Round by round: a minibinder against a lipoprotein domain

Our target is the ABC-type transport auxiliary lipoprotein component domain-containing protein from Gammaproteobacteria.

Target sequence: MKVAYLLLAVLLSGCASQTIEPSYYLLRSNEDLQSSELNPSKDFSMGNVVIASYMDQQGLLMETAEGKMRPARHNLWAEPVYEGVRNFLFVEIAQAKGEDLLPSRLSNSATVIDIRIDQLHGTRDGEAQLVAYWWLRRNGEVLSFYRFAESQALHAEGYAALVAAEETLLTQLAKKIAASLVDTDT

Starting minibinder, our first parent: DKELKLTFEDDDGNRISMTVRKEETPGGDKWTVVKAKSDIKNFLKNVDYIIEIVELVLKALEEQ

The predicted pose of the binder on its target:
């Protein structure tokens, strides 16, 4: 009887101390671009944003060993990561370009930006990793193809710092994409 | 600047060509793709293969 109560008390104290509500994260640009009044682009539109299929889940991703990825159990994206990345890049590319981008449906003759995200995760070395590719297409042809592969050190421990580092990387990607649009204007 | 020209051809004879060029940055030199020419359907059909080859080539260049 007394040993059973002690064992039960140990189990209960462990379980009670481990009730963790999930934390939810958004990708947020540095500026409130909902209040921005950029002119619509007539030359450029945003097409598809594709993420790797292993990223299509709610947990923030960490590389735990060589080639092994683990989604966090209690630190989750507040929206589908595809939507967060698409919305973040749409805003940040437009800001870096100085023009609002059009959806591809609305501009049949525009140069369209397609983006592929292959990696967006934390590393064992306390960094965030982004690997992405984008290409510019017009009139059924690819005009150019680009690669982005960068890491960003976390400024602190934790998943909030991971998200902040991922935002920094996505902003750097958006600036590279915007710069590539100038190269293809001719 | 040093450039590498890559050409991919599938079994149907469709070709994708690109140029990979070194970009100098404060953090070191990086290889980027600066030109590509392809029909969009042919590009999308082969993009996974293209990426795999590009990554292998870039890794080999960085190990020099």
């Amino acid at each position: 009887m007394k040993v059973a109560y002690l064992l039960l008390a140990v189990l209960l104290s462990g379980c009670a101390s481990q009730t963790i509500e999930p934390s939810y994260y958004l990708l947020r640009s540095n500026e409130d671009l909902q209040s921005s009044e950029l002119n619509p682009s007539k030359d450029f539109s945003m097409g598809n944003v594709v993420i790797a299929s292993y990223m299509d889940q709610q947990g923030l991703l960490m590389e735990t060993a060589e080639g092994k990825m683990r989604p966090a159990r209690h630190n989750l994206w507040a929206e589908p990561v595809y939507e967060g990345v698409r919305n973040f890049l749409f805003v940040e590319i437009a800001q870096a370009k100085g023009e609002d981008l059009l959806p591809s449906r609305l501009s049949n003759s525009a140069t369209v930006i397609d983006i592929r995200i292959d990696q967006l995760h934390g590393t064992r070395d306390g960094e965030a990793q982004l690997v992405a590719y984008w290409w510019l297409r017009r009139n059924g042809e690819v005009l150019s193809f680009y690669r982005f592969a960068e890491s960003q050190a976390l400024h602190a421990e934790g998943y909030a710092a991971l998200v902040a580092a991922e935002e920094t990387l996505l902003t750097q990607l958006a600036k590279k994409i915007a710069a590539s649009l100038v190269d293809t204007d001719t | 600047d040093k450039e590498l020209k890559l050409t991919f051809e599938d079994d149907d004879g469709n070709r994708i060509s690109m140029t990979v060029r070194k970009e100098e940055t404060p953090g070191g030199d990086k290889w980027t793709v600066v030109k590509a020419k392809s029909d969009i359907k042919n590009f999308l059909k082969n993009v996974d293969y293209i990426i795999e080859i590009v990554e292998l080539v870039l890794k080999a260049l960085e190990e020099q």

Everything I describe, structures and outcomes alike, is computed from predicted complexes and judged at the binding interface; none of it is measured.

1. Round one combines Met18Asp + Val33Ile, two strand positions on the binder. By the model's reckoning, the double mutant is a much weaker binder than the parent, so the parent stays. Neither original side chain has a steady contact with the target, so no lost contact explains the drop. The variant also has no dependable predicted placement, which means we can't read its new contacts. One possible factor is that Asp18 puts a charge where a nonpolar side chain used to be.

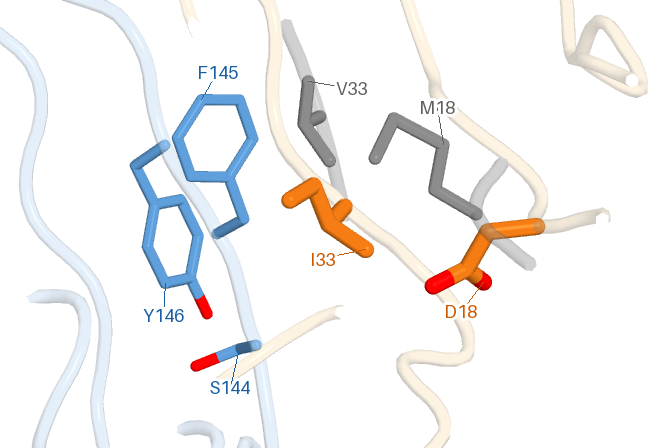
Met18Asp and Val33Ile laid onto the parent's pose near target Ser144, Phe145 and Tyr146, with old side chains gray, new ones orange and target residues blue. Only one of the repeated predictions is pictured each time, with dashes for its possible hydrogen bonds; a bond that most other predictions lack is treated as absent in the text.

2. Next come Ser38Val + Ile40Tyr + Asp48His + Glu55Tyr, running from a strand through a loop into the helix. Predicted binding affinity following these four mutations turns out much lower, and the parent is kept. In the parent, Asp48 forms a salt bridge with target Arg116, while Glu55 pairs with target Arg147 and hydrogen-bonds to target Tyr133. Ser38 and Ile40 have no steady contact. Replacing two acids that face arginines probably hurts, although the four changes can't be separated and the new pose is unreliable.

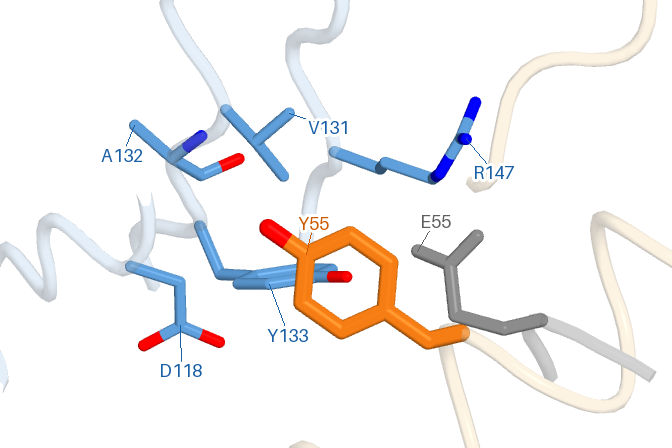
Glu55Tyr laid onto the parent's pose, with target Asp118, Val131, Ala132, Tyr133 and Arg147.

3. Round three is Lys30Arg + Val34Ile + Ala36Ser + Phe43Met: three strand positions and one on the helix. With these in place, the binder is predicted to underperform the parent by a wide margin, so we don't carry them forward. In the parent, Lys30 forms a salt bridge with target Glu150, Val34 grazes Tyr146, Ala36 rests against Phe145, and Phe43 packs against Trp135, Val142 and Phe145. Losing the aromatic ring at 43 may matter, since its target neighbors include two aromatics. Without a trustworthy pose, that remains a guess.

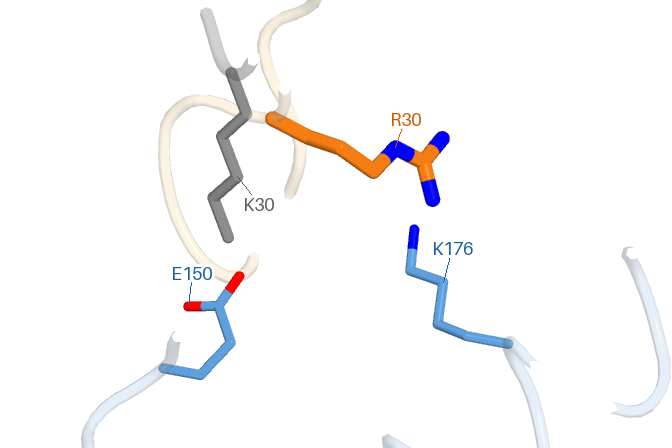
Lys30Arg laid onto the parent's pose, with target Glu150 and Lys176.

4. Now Val34Leu + Phe43Trp + Ile51Glu, one strand position and two on the helix. Against the parent, this trio is predicted to leave the binder poorer, and the parent stands. Here we do get a readable pose, but a different one. Trp43 has no steady target contact, so Phe43's packing on Trp135, Val142 and Phe145 is gone. Leu34 finds no steady partner either. Ile51 used to pack on Arg116 and Tyr133; Glu51 now makes a salt bridge with Arg116. The new charge pair apparently doesn't make up for the lost nonpolar packing.

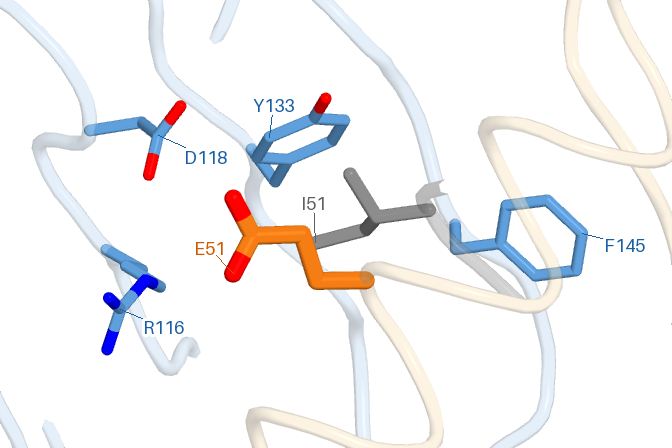
Ile51Glu beside target Arg116, Asp118, Tyr133 and Phe145.

5. Round five pairs Asp39Leu, in a loop, with Leu58Val, on the helix. By the model's reckoning, this variant is a far weaker binder than the parent, which we keep. Asp39 has no steady contact to lose. Leu58 packs on target Arg147, and valine is a smaller side chain, so reduced coverage there is one plausible cost. The predicted placement is too uncertain to show whether that happens, or what Leu39 does.

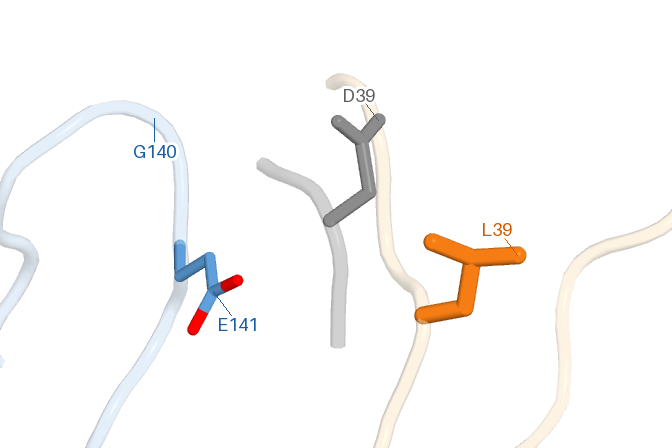
Asp39Leu laid onto the parent's pose, with target Gly140 and Glu141.

6. Here we have Lys30Arg + Phe43Pro + Ile50Phe, one strand position and two on the helix. Predicted binding affinity following the triple change turns out much lower, and the parent remains. Lys30 had its salt bridge to target Glu150, Phe43 its packing on Trp135, Val142 and Phe145, and Ile50 its own packing on Phe145. Proline generally disrupts helices and also removes the aromatic ring, so Phe43Pro is a reasonable suspect. The model gives no firm pose to confirm it.

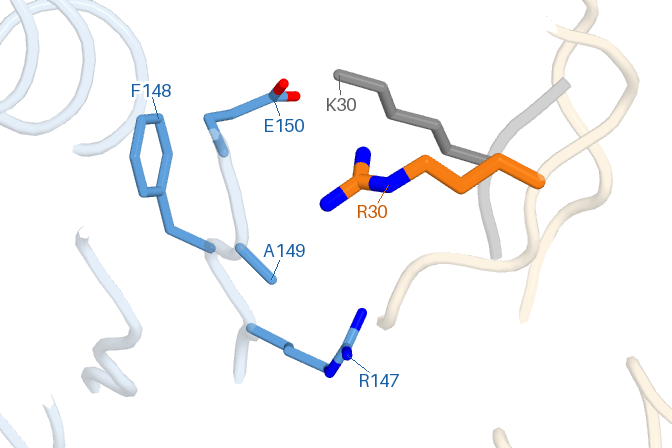
Lys30Arg laid onto the parent's pose, with target Arg147, Phe148, Ala149 and Glu150.

7. Round seven brings Ser38Thr + Ile40Leu + Phe43Leu + Leu58Trp, spread over strand, loop and helix. With this set in place, the binder is predicted to fall far behind the parent, so nothing carries forward. Ser38 and Ile40 had no steady contacts. Phe43 packed on Trp135, Val142 and Phe145, and Leu58 on Arg147. Leu43 is still nonpolar but no longer aromatic, which may weaken its fit with those rings. Tryptophan at 58 is much bulkier than leucine, yet we can't divide the blame without a reliable pose.

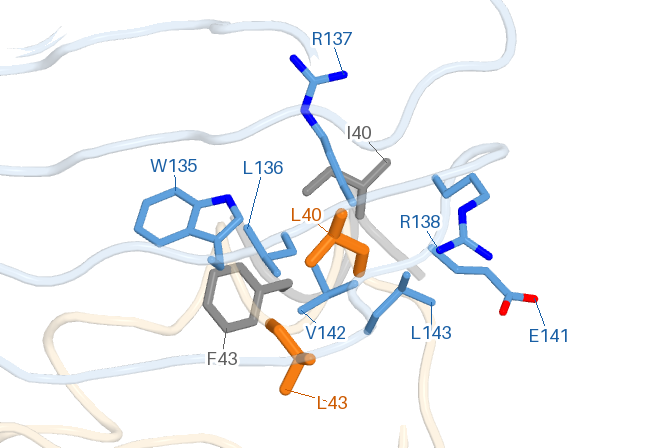
Phe43Leu and Ile40Leu laid onto the parent's pose, with target Trp135, Leu136, Arg137, Arg138, Glu141, Val142 and Leu143.

8. This time it's Ile40Gln in the loop + Glu55Asp on the helix. Against the parent, the pair is predicted to leave a much poorer binder, and the parent holds its place. Ile40 has no steady target contact. Glu55 carries the hydrogen bond to Tyr133 and the salt bridge to Arg147. Aspartate keeps the negative charge but is shorter, so it may not reach those partners as well. The uncertain pose leaves that untested, and Ile40Gln may contribute too.

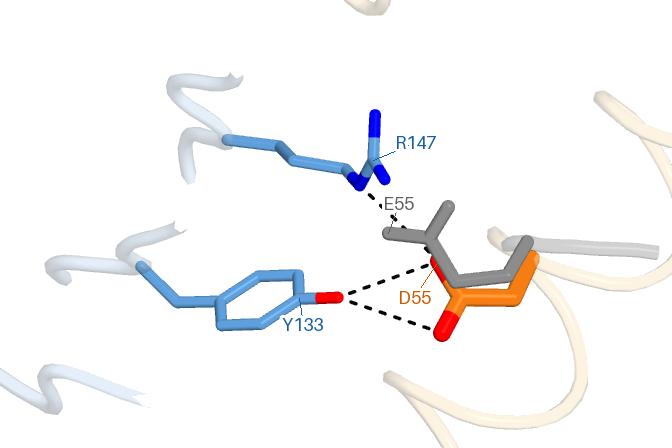
Glu55Asp beside target Tyr133 and Arg147.

9. Round nine is Ser38Val on the strand + Phe43Tyr + Leu58Asp on the helix. By the model's reckoning, the variant is a much weaker binder than the parent, so we keep what we had. Ser38 made no steady contact, Phe43 packed on Trp135, Val142 and Phe145, and Leu58 packed on Arg147. Tyrosine preserves the ring but adds a polar hydroxyl, which may sit poorly among nonpolar neighbors. Asp58 could in principle attract Arg147, but no convincing pose shows it doing so.

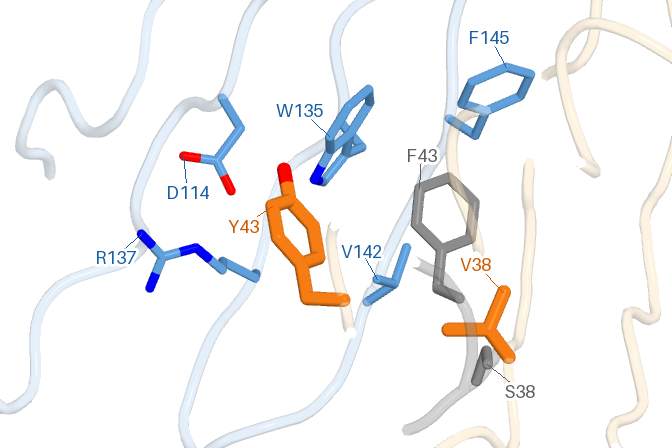
Phe43Tyr and Ser38Val laid onto the parent's pose, with target Asp114, Trp135, Arg137, Val142 and Phe145.

10. Now Val34Leu + Ser38Thr on the strand, with Val47Leu on the helix. Predicted binding affinity following these three turns out higher, and this design becomes the new parent. Leu34 packs on Tyr146, which valine only grazed. Thr38 packs on Val142 and gains a backbone-to-backbone hydrogen bond with it. Leu47 keeps the packing on Trp135 and adds Phe145. Larger nonpolar side chains at 34 and 47 probably help by covering more of the aromatic surface, though the three gains arrive together.

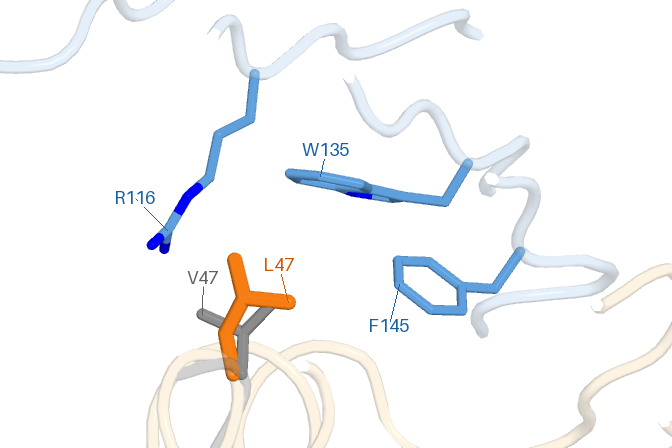
Val47Leu beside target Arg116, Trp135 and Phe145.

11. On that new parent we try Lys30His + Leu34Arg on the strand and Ile50His on the helix. With these in place, the binder is predicted to underperform the parent heavily, so the parent stays. Lys30 had its salt bridge to Glu150, Leu34 its packing on Tyr146, and Ile50 a light touch on Phe145. The set trades two nonpolar side chains for polar ones beside target aromatics, a likely handicap. The model offers no solid placement to show more.

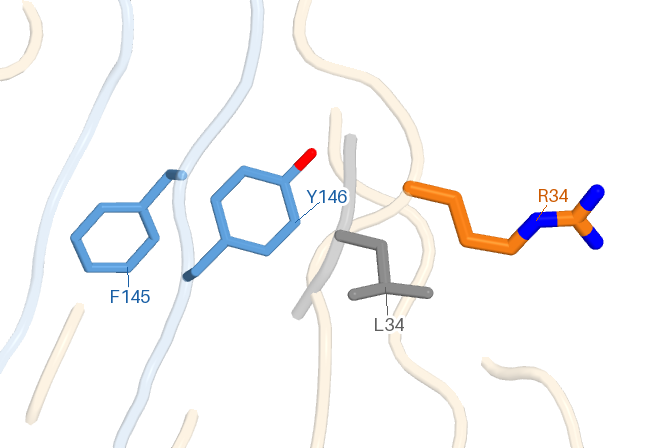
Leu34Arg laid onto the parent's pose, with target Phe145 and Tyr146.

12. Round twelve has Pro26Lys in a loop, Lys35Gln on the strand, and Leu44Glu + Ile53Val on the helix. Against the parent, the foursome is predicted to leave a better binder, and it's carried forward. The pose shifts. Gln35 packs on Ser144 and Tyr146 and hydrogen-bonds to Tyr146, where Lys35 made only light contacts. Val33 now packs on Arg147, and Ala36 packs on Phe145 with a backbone-to-backbone hydrogen bond. There are costs: Leu44's packing on Trp135 goes, Glu44 sits near like-charged Asp114, and contacts from Met18, Glu23 and the Thr38 backbone disappear. Positions 26 and 53 touch nothing steadily. The new strand contacts probably outweigh the losses.

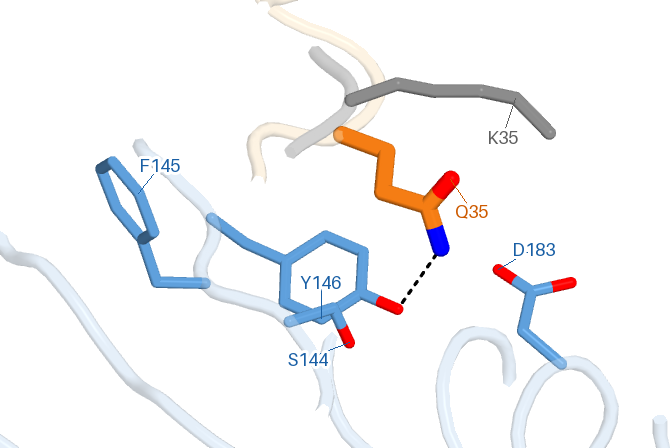
Lys35Gln, with the old binder laid onto the new pose, near target Ser144, Phe145, Tyr146 and Asp183.

13. Next, Thr19Ile on a strand + Asn42Asp in a loop. By the model's reckoning, this variant is a stronger binder than the parent, so it takes over. Neither residue has a steady target contact before or after. The one recorded gain is elsewhere: Glu44 now packs on Trp135. That might contribute, but the contacts don't explain how these two mutations bring it about.

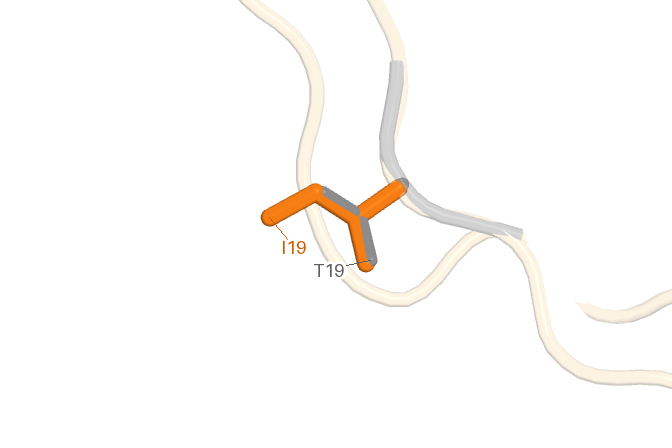
Thr19Ile, with no target residue close enough to be drawn.

14. Round fourteen takes Val33Trp on the strand, with Val54Met + Leu58Glu on the helix. Predicted binding affinity following the trio turns out much lower, and the parent is retained. Yet the listed contacts look healthy: Trp33 still packs on Arg147, Met54 still packs on Phe145, and Glu58 swaps nonpolar packing on Arg147 for a salt bridge with it. The contacts alone don't account for so large a drop.

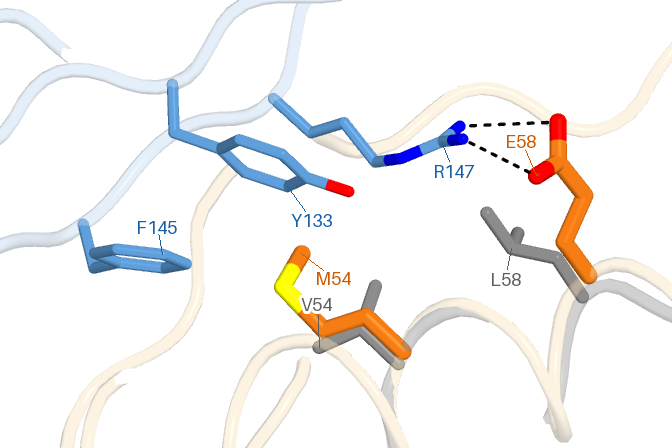
Val54Met and Leu58Glu beside target Tyr133, Phe145 and Arg147.

15. Here are Leu4Lys + Ala36Gly, both in strands. With them in place, the binder is predicted to roughly match the parent, which we keep. Position 4 has no steady contact either way. Gly36 loses alanine's side-chain packing on Phe145 but holds the backbone-to-backbone hydrogen bond with it. That retained bond may be why so little changes.

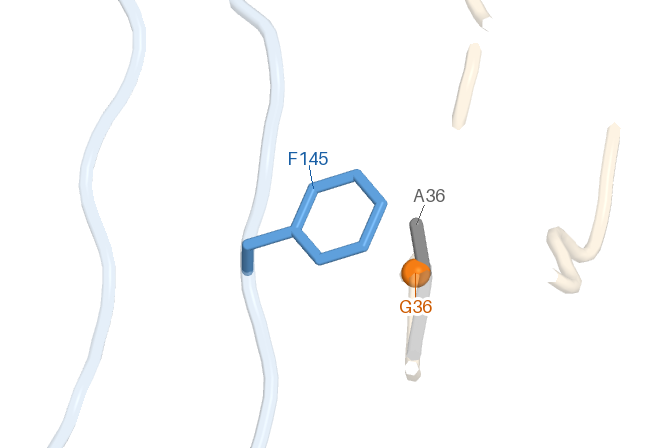
Ala36Gly beside target Phe145.

16. Now Arg15Thr on a strand, Gly27His in a loop and Val54Thr on the helix. Against the parent, the set is predicted to leave the binder about the same, so the parent stays. Position 15 remains without steady contact, and His27 only brushes Glu127. Thr54 packs on Tyr133 instead of Phe145, while Glu44 loses its packing on Trp135. Small gains and losses may simply balance.

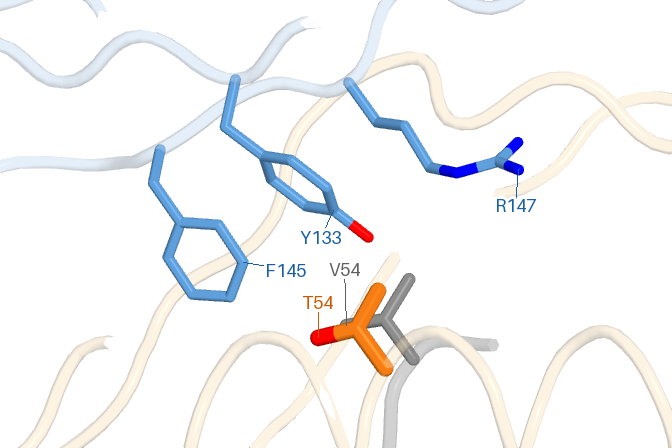
Val54Thr beside target Tyr133, Phe145 and Arg147.

17. This round joins Lys30Arg + Ala36Gly, both on the same strand. By the model's reckoning, the pair is about as good a binder as the parent, and the parent is kept. Arg30 holds the salt bridge with Glu150 and adds a hydrogen bond to the backbone of Ala149. Gly36 again keeps its backbone bond to Phe145 without the side-chain packing. The extra bond at 30 may offset that small loss.

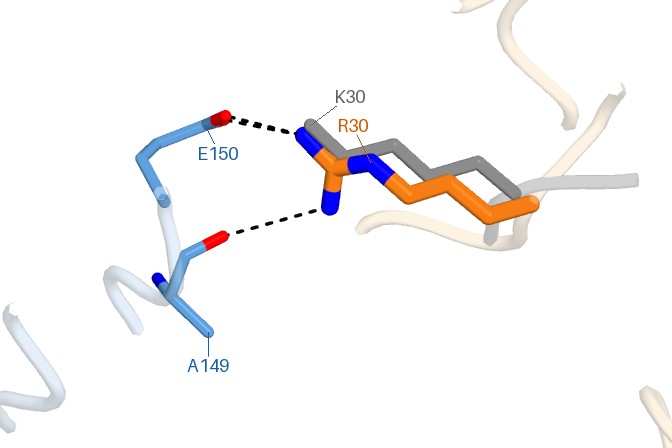
Lys30Arg beside target Ala149 and Glu150.

The overall best is therefore the round thirteen design, predicted to be far better than the start: DKELKLTFEDDDGNRISMIVRKEETKGGDKWTVLQAKTDIKDFEKNLDYIIEVVELVLKALEEQ

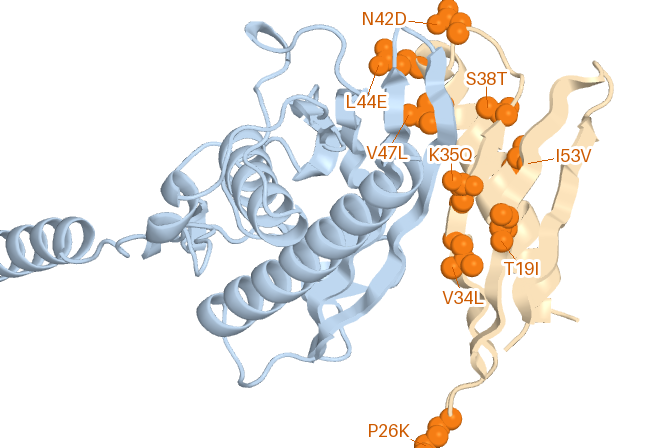
The whole final complex, target pale blue and binder pale orange, with side chains that differ from the start shown as orange spheres.

So what does this target want from a binder? The predictions favor a nonpolar helix face against Trp135, Val142 and Phe145. Phe43 is central: Met, Trp, Pro, Leu and Tyr there all appear in losing sets, though never alone. Leucine at 47 belongs to a winning set, and the polar or charged swaps tried at 50 and 51 appear only in losing ones.

Around that core, the predictions favor matching charges. Keep Asp48 facing Arg116 and Glu55 facing Arg147 and Tyr133; even Glu55Asp comes with a large loss, alongside another change. At 30, a positive charge suits Glu150, and arginine seems tolerated in the final background. Leu58 is best left alone: Val, Trp, Asp and Glu all sit in losing sets, even when Glu gains a salt bridge.

On the strand, favor leucine at 34 and glutamine at 35 to engage Tyr146, and a small residue at 36, where glycine does about as well as alanine. Threonine at 38 appears in both a winning and a losing set, so its value depends on its company or remains unresolved.

Finally, avoid judging by contacts alone. Round thirteen improves without touching the target directly, and round fourteen fails with its contacts largely intact.